Client: The target is an AAA family ATPase, or possibly one domain of it, and the site is a helical surface. My binder is an antibody Fv.

Target sequence: MTDEIDIPTEPRAAVDALAVHLTATADRPVPPVTNRWLGEAEAVARDAASDDLDTQTRQKRVRQVATLLESADETGDVVADRHIEAAIECCQVILGNE

Starting design: VH: QVQLQESGPGLVKPSETLSLTCTVSGFSISDDLWHWVRQAPGKGLEWLGVIDGSGYAEYNTPFTSRLTISVDTSKNQFSLKLSSVTAADTAVYYCARLTLDDRDHWGQGTLVTVSS VL: EIVLTQSPDFQSVTPKEKVTITCRASQSIDTALHWYQQKPDQSPKLLIKHDDQLESGIPSRFSGSGSGTDFTLTINSLEAEDAATYYCQQFLYDPLTFGQGTKLEIK

Consultant: All structures and outcomes here come from computational prediction rather than measurement, so real binding may differ. H: and L: mark the antibody's heavy and light chains, each numbered sequentially, and unprefixed residues belong to the target. Each design is built on and compared with the best so far, called the template.

Client: In CDR-L3, L:F91 rests against E40 and L68, and its backbone hydrogen-bonds to R36. What does L:F91->N do?

Consultant: It is predicted to weaken binding. No reliable pose emerges, so the asparagine's contacts are unknown. A small polar amide probably cannot replace the phenyl ring's broad nonpolar surface.

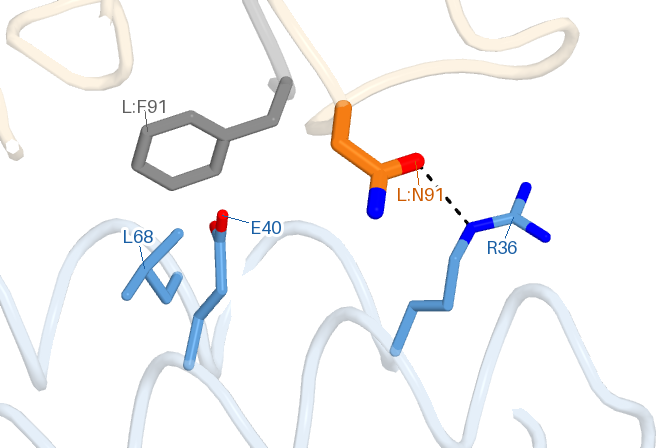
L:F91->N is shown near R36, E40 and L68, with the old side chain gray, the new one orange and target residues blue. The close-ups each come from a single predicted structure, whose polar contacts are dashed; the text goes by what most predictions agree on, which may be fewer bonds.

Client: Its neighbor L:L92 makes a backbone hydrogen bond to W37. How does L:L92->K fare?

Consultant: The design ranks worse, and its placement on the target is uncertain. Lysine could offer the same backbone bond, so the loss may come from replacing a compact, branched hydrocarbon with a long, charged chain.

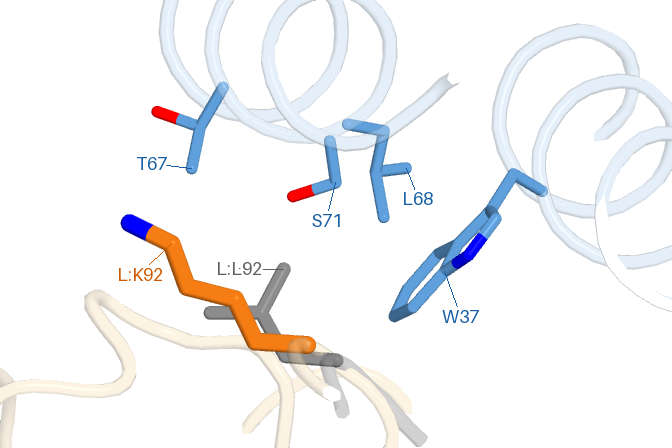
L:L92->K is shown with W37, T67, L68 and S71.

Client: In CDR-L2, L:Q53 lies against R61 and hydrogen-bonds to Q64. What about L:Q53->D?

Consultant: It is predicted to be harmless, ranking about the same, and the template stays. Aspartate loses both contacts and sits near the similarly charged D47, while L:H50 loses its hydrogen bond to E40. These contacts don't explain the unchanged ranking.

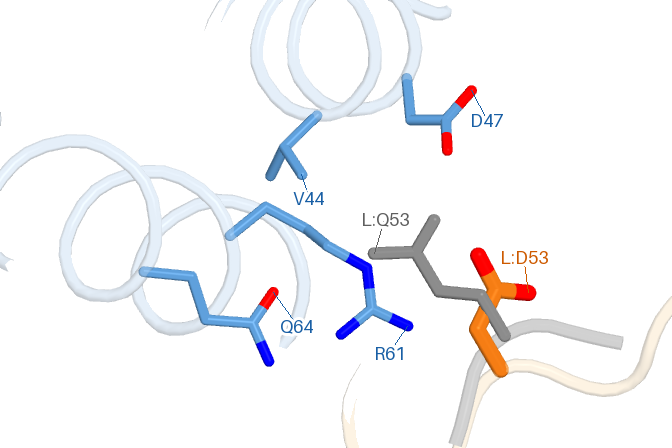
L:Q53->D appears with V44, D47, R61 and Q64.

Client: Back at L:L92, with its backbone bond to W37, what does L:L92->E do?

Consultant: Predicted affinity decreases, with no dependable pose to inspect. Both charges do poorly here, which suggests that losing leucine matters more than the sign of the charge.

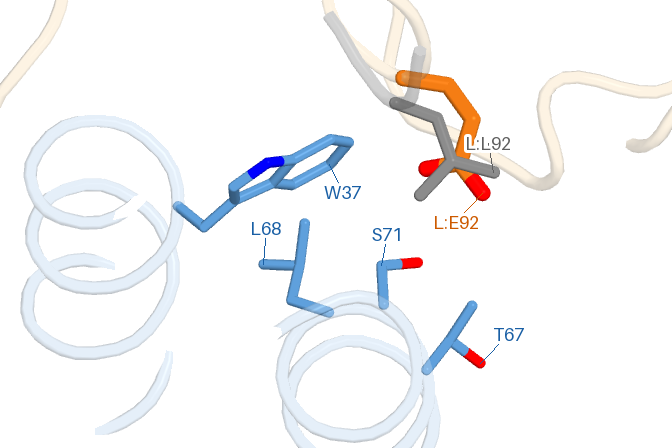
L:L92->E is drawn beside W37, T67, L68 and S71.

Client: L:Y93, in the same loop, only grazes W37. How does L:Y93->K compare?

Consultant: It ranks better and becomes the template. Lysine also just brushes W37, but contacts shift elsewhere. H:L33 and H:D52 now meet V33, and L:H50 settles against Q64. Meanwhile H:L33 leaves N35, H:Y56 leaves P32, and L:H50 loses its hydrogen bond to E40. Nothing local explains the gain, though the antibody may sit a little differently.

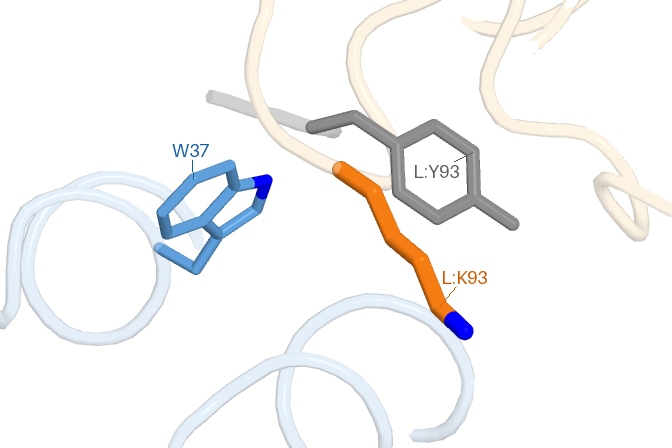
L:Y93->K is shown next to W37.

Client: In this template, L:D30 of CDR-L1 touches and hydrogen-bonds to T67, close to the negative charge of E70. What happens with L:D30->S?

Consultant: The predicted effect is strongly negative, and the binding arrangement is unclear. Serine removes a possible repulsion, but it is shorter and uncharged. Aspartate's hold on T67 may outweigh any cost of lying near E70.

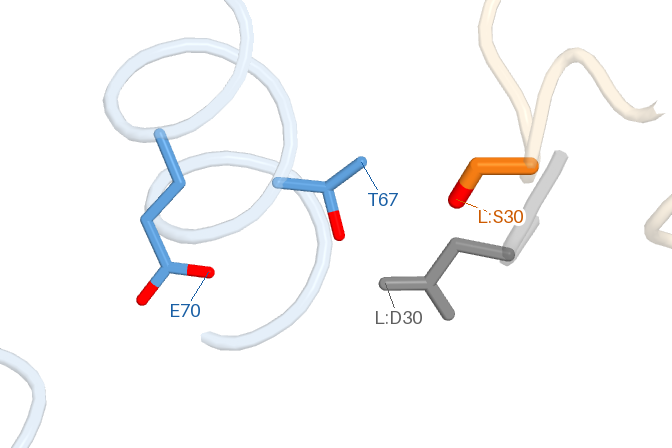
L:D30->S appears with T67 and E70.

Client: Next door, L:T31 has only a glancing contact with Q64. What about L:T31->H?

Consultant: That design ranks far worse and has no trustworthy pose. So light a contact doesn't explain the drop, although the histidine ring might fit poorly where compact threonine sits.

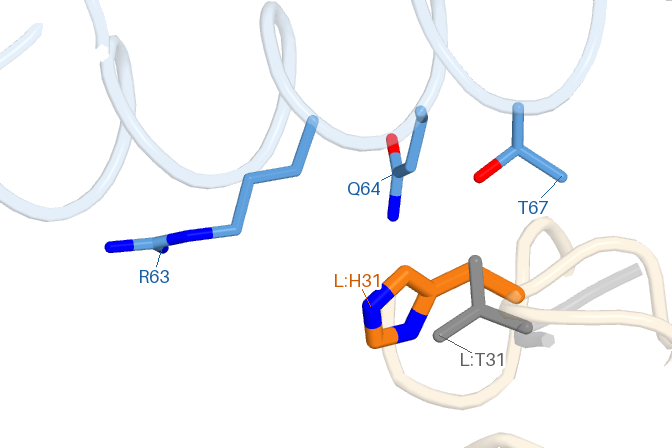
L:T31->H is overlaid on the template's pose, with R63, Q64 and T67.

Client: And L:T31->N, replacing that same threonine at the edge of Q64?

Consultant: Predicted affinity decreases sharply, and no new contacts can be assigned. Asparagine is fairly small and polar, so those properties alone seem insufficient. Threonine's branched shape or hydroxyl position may be what counts.

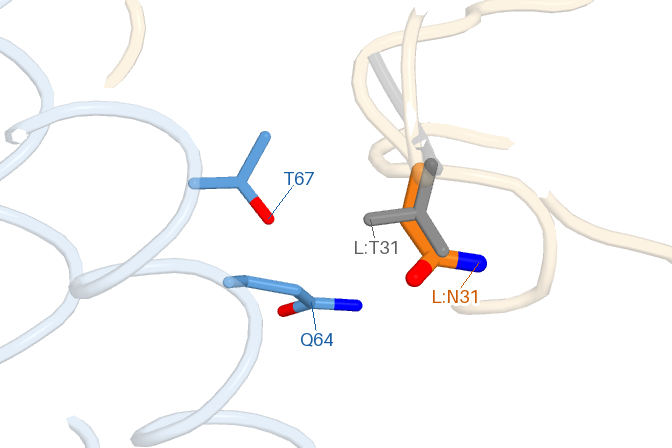
L:T31->N is laid onto the template's pose beside Q64 and T67.

Client: L:F91 now lies against L68, with a backbone hydrogen bond to W37. What does L:F91->Y do?

Consultant: It is predicted to be very harmful, leaving the pose unresolved. Tyrosine keeps the ring and adds only a hydroxyl, which may lack room or a hydrogen-bonding partner here.

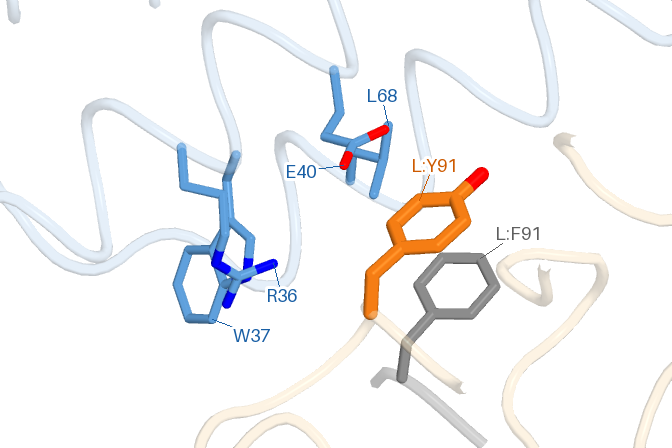
L:F91->Y is shown among R36, W37, E40 and L68.

Client: The backbone of L:L92 now hydrogen-bonds to S71. How does L:L92->M rank?

Consultant: Far worse, with no convincing placement on the target. Methionine is nonpolar, but flexible and unbranched. Together with lysine and glutamate, it suggests that this position depends on leucine's shape as well as its hydrophobicity.

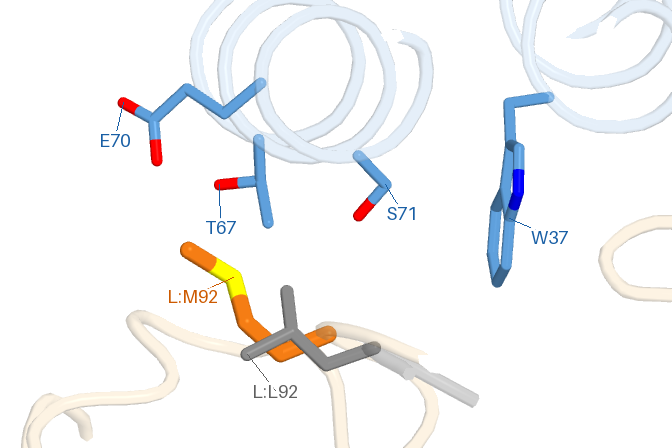
L:L92->M appears with W37, T67, E70 and S71.

Client: L:A32 in CDR-L1 has no consistent contact with the target. What comes of L:A32->N?

Consultant: The mutation is predicted to weaken binding. Asparagine reaches Q64 and hydrogen-bonds to it, and H:Y56 regains P32. However, H:L33 loses P32 and V33, and H:D52 loses V33. The new bond may not repay the cost of stripping water from a polar amide.

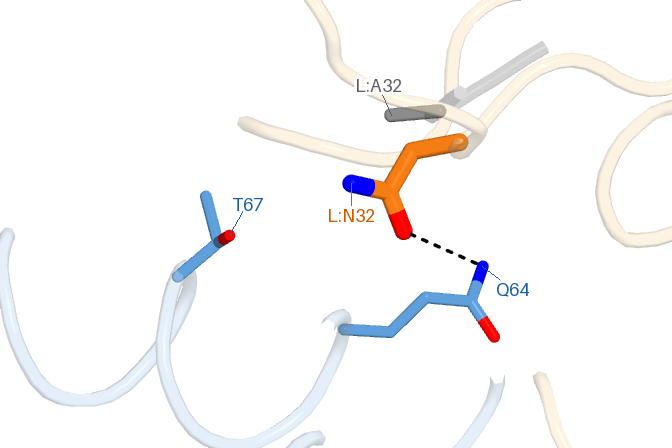
L:A32->N is shown near Q64 and T67, with the template laid onto the new pose.

Client: In CDR-L3, L:D94 forms a salt bridge with R36 and leans on W37. What about L:D94->F?

Consultant: Its predicted effect is strongly negative, and the ring's position is uncertain. Phenylalanine cannot form the salt bridge, and any aromatic contact with W37 presumably fails to make up for it.

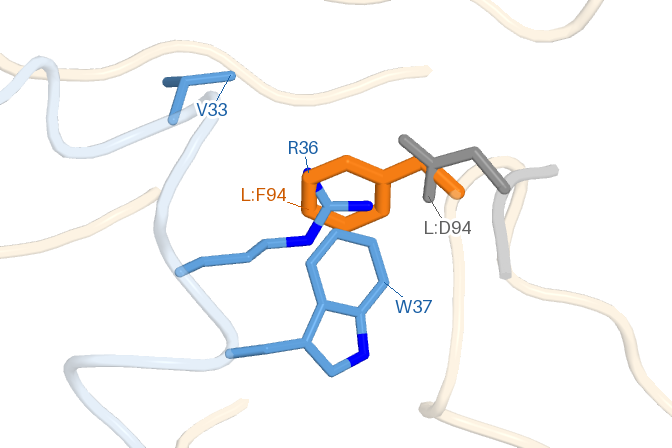
L:D94->F is superimposed on the template's pose, with V33, R36 and W37.

Client: In CDR-H3, H:L100 rests against E40. How does H:L100->E do?

Consultant: It ranks far worse, without a reliable pose. The likely trouble is that glutamate brings a negative charge beside E40 while removing a nonpolar packing surface.

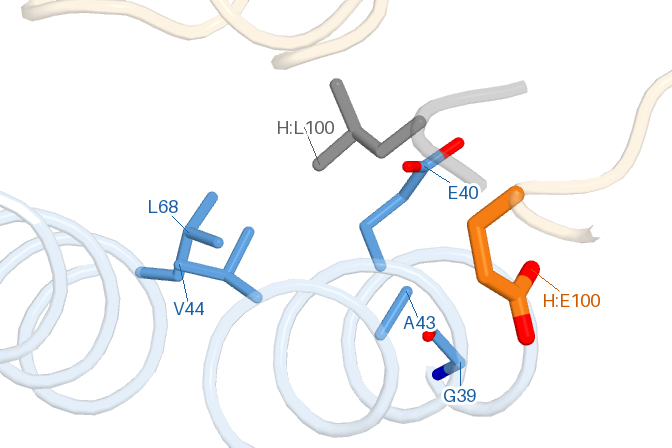
H:L100->E is drawn with G39, E40, A43, V44 and L68.

Client: Returning to L:F91, which touches L68 and bonds to W37 through its backbone, what does L:F91->V do?

Consultant: It is predicted to weaken binding greatly, and its contacts cannot be placed. Valine is nonpolar but probably too short to fill the ring's space. All three replacements point toward a need for a large, flat side chain without a polar tip.

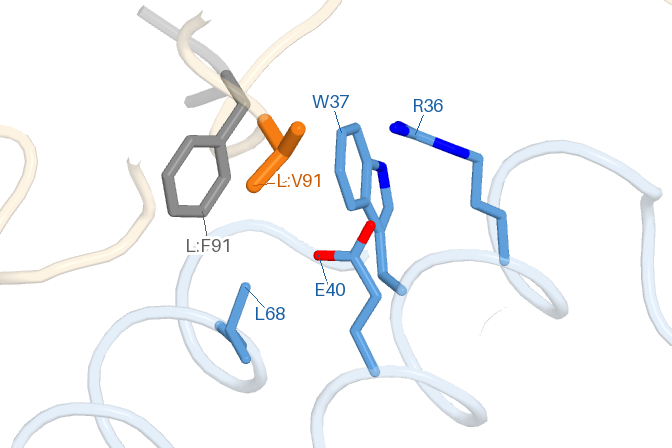
L:F91->V appears among R36, W37, E40 and L68.

Client: And L:A32->I, where the alanine makes no lasting contact?

Consultant: Predicted affinity increases, and this design becomes the template, keeping L:K93. Isoleucine nestles against Q64, T67 and L68. H:L100 gains V44 and L68, and H:Y56 regains P32, while H:L33 loses P32 and V33, and H:D52 loses P32. A branched hydrocarbon seems to fill spare room against this helix, and should suit the nonpolar L68 better than asparagine does.

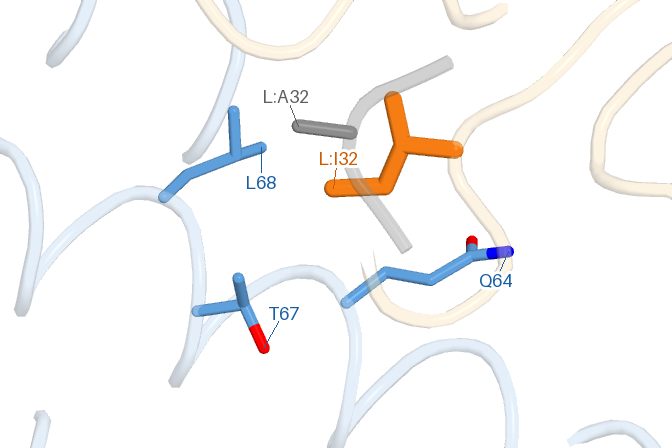
L:A32->I is shown with Q64, T67 and L68.

Client: H:L33 in CDR-H1 now only skims R36 and E40. What does H:L33->Y do?

Consultant: It is predicted to be helpful and is carried forward. Tyrosine lies against R36, H:V50 also comes into contact with R36, and L:L96 meets W37. An aromatic ring plausibly gives arginine's long chain and flat charged group a broader surface than leucine can.

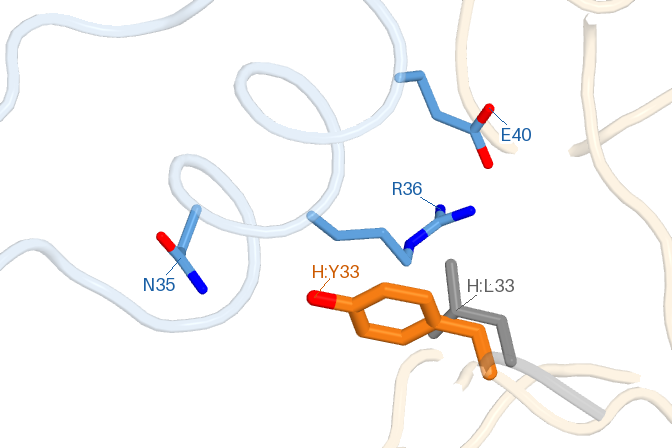
H:L33->Y is drawn beside N35, R36 and E40.

Client: Which design is best overall?

Consultant: The one combining L:Y93->K, L:A32->I and H:L33->Y. It ranks far better than the start, and its interface is predicted with confidence.

Its sequence: VH: QVQLQESGPGLVKPSETLSLTCTVSGFSISDDYWHWVRQAPGKGLEWLGVIDGSGYAEYNTPFTSRLTISVDTSKNQFSLKLSSVTAADTAVYYCARLTLDDRDHWGQGTLVTVSS VL: EIVLTQSPDFQSVTPKEKVTITCRASQSIDTILHWYQQKPDQSPKLLIKHDDQLESGIPSRFSGSGSGTDFTLTINSLEAEDAATYYCQQFLKDPLTFGQGTKLEIK

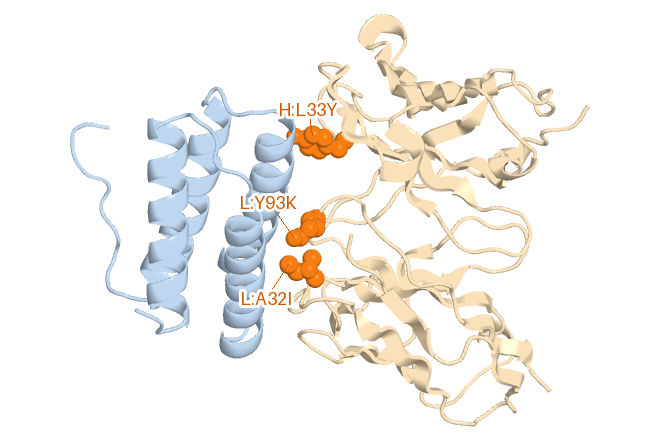
The whole final complex shows the target in pale blue, the binder in pale orange and the side chains changed from the start as orange spheres.

Client: So what does this target want from a binder?

Consultant: The predictions favor closely fitting nonpolar side chains around W37, V44 and L68. That means isoleucine at L:32 against Q64, T67 and L68, leucine at L:92 against T67, L68 and S71, phenylalanine at L:91 against W37 and E40, and leucine at H:100 against E40, V44 and L68. At R36, they favor a tyrosine ring at H:33 and a salt bridge from L:D94.

They also favor keeping the small polar residues L:D30 on T67 and L:T31, which hydrogen-bonds to Q64 in the final model. Lysine is preferred to tyrosine at L:93 for unclear reasons, and L:53 tolerates aspartate. L:D51 and L:D52 pair with K60, and L:H50 bonds to Q64, though no mutation tests their importance.

The predictions argue against putting charge at L:92, an acid at H:100 or asparagine at L:32, and against giving up the aspartates at L:30 and L:94. Even mild-looking swaps, such as L:F91->Y, L:L92->M and L:T31->N, are predicted to be very harmful, so this surface appears to need a matching shape as much as matching chemistry.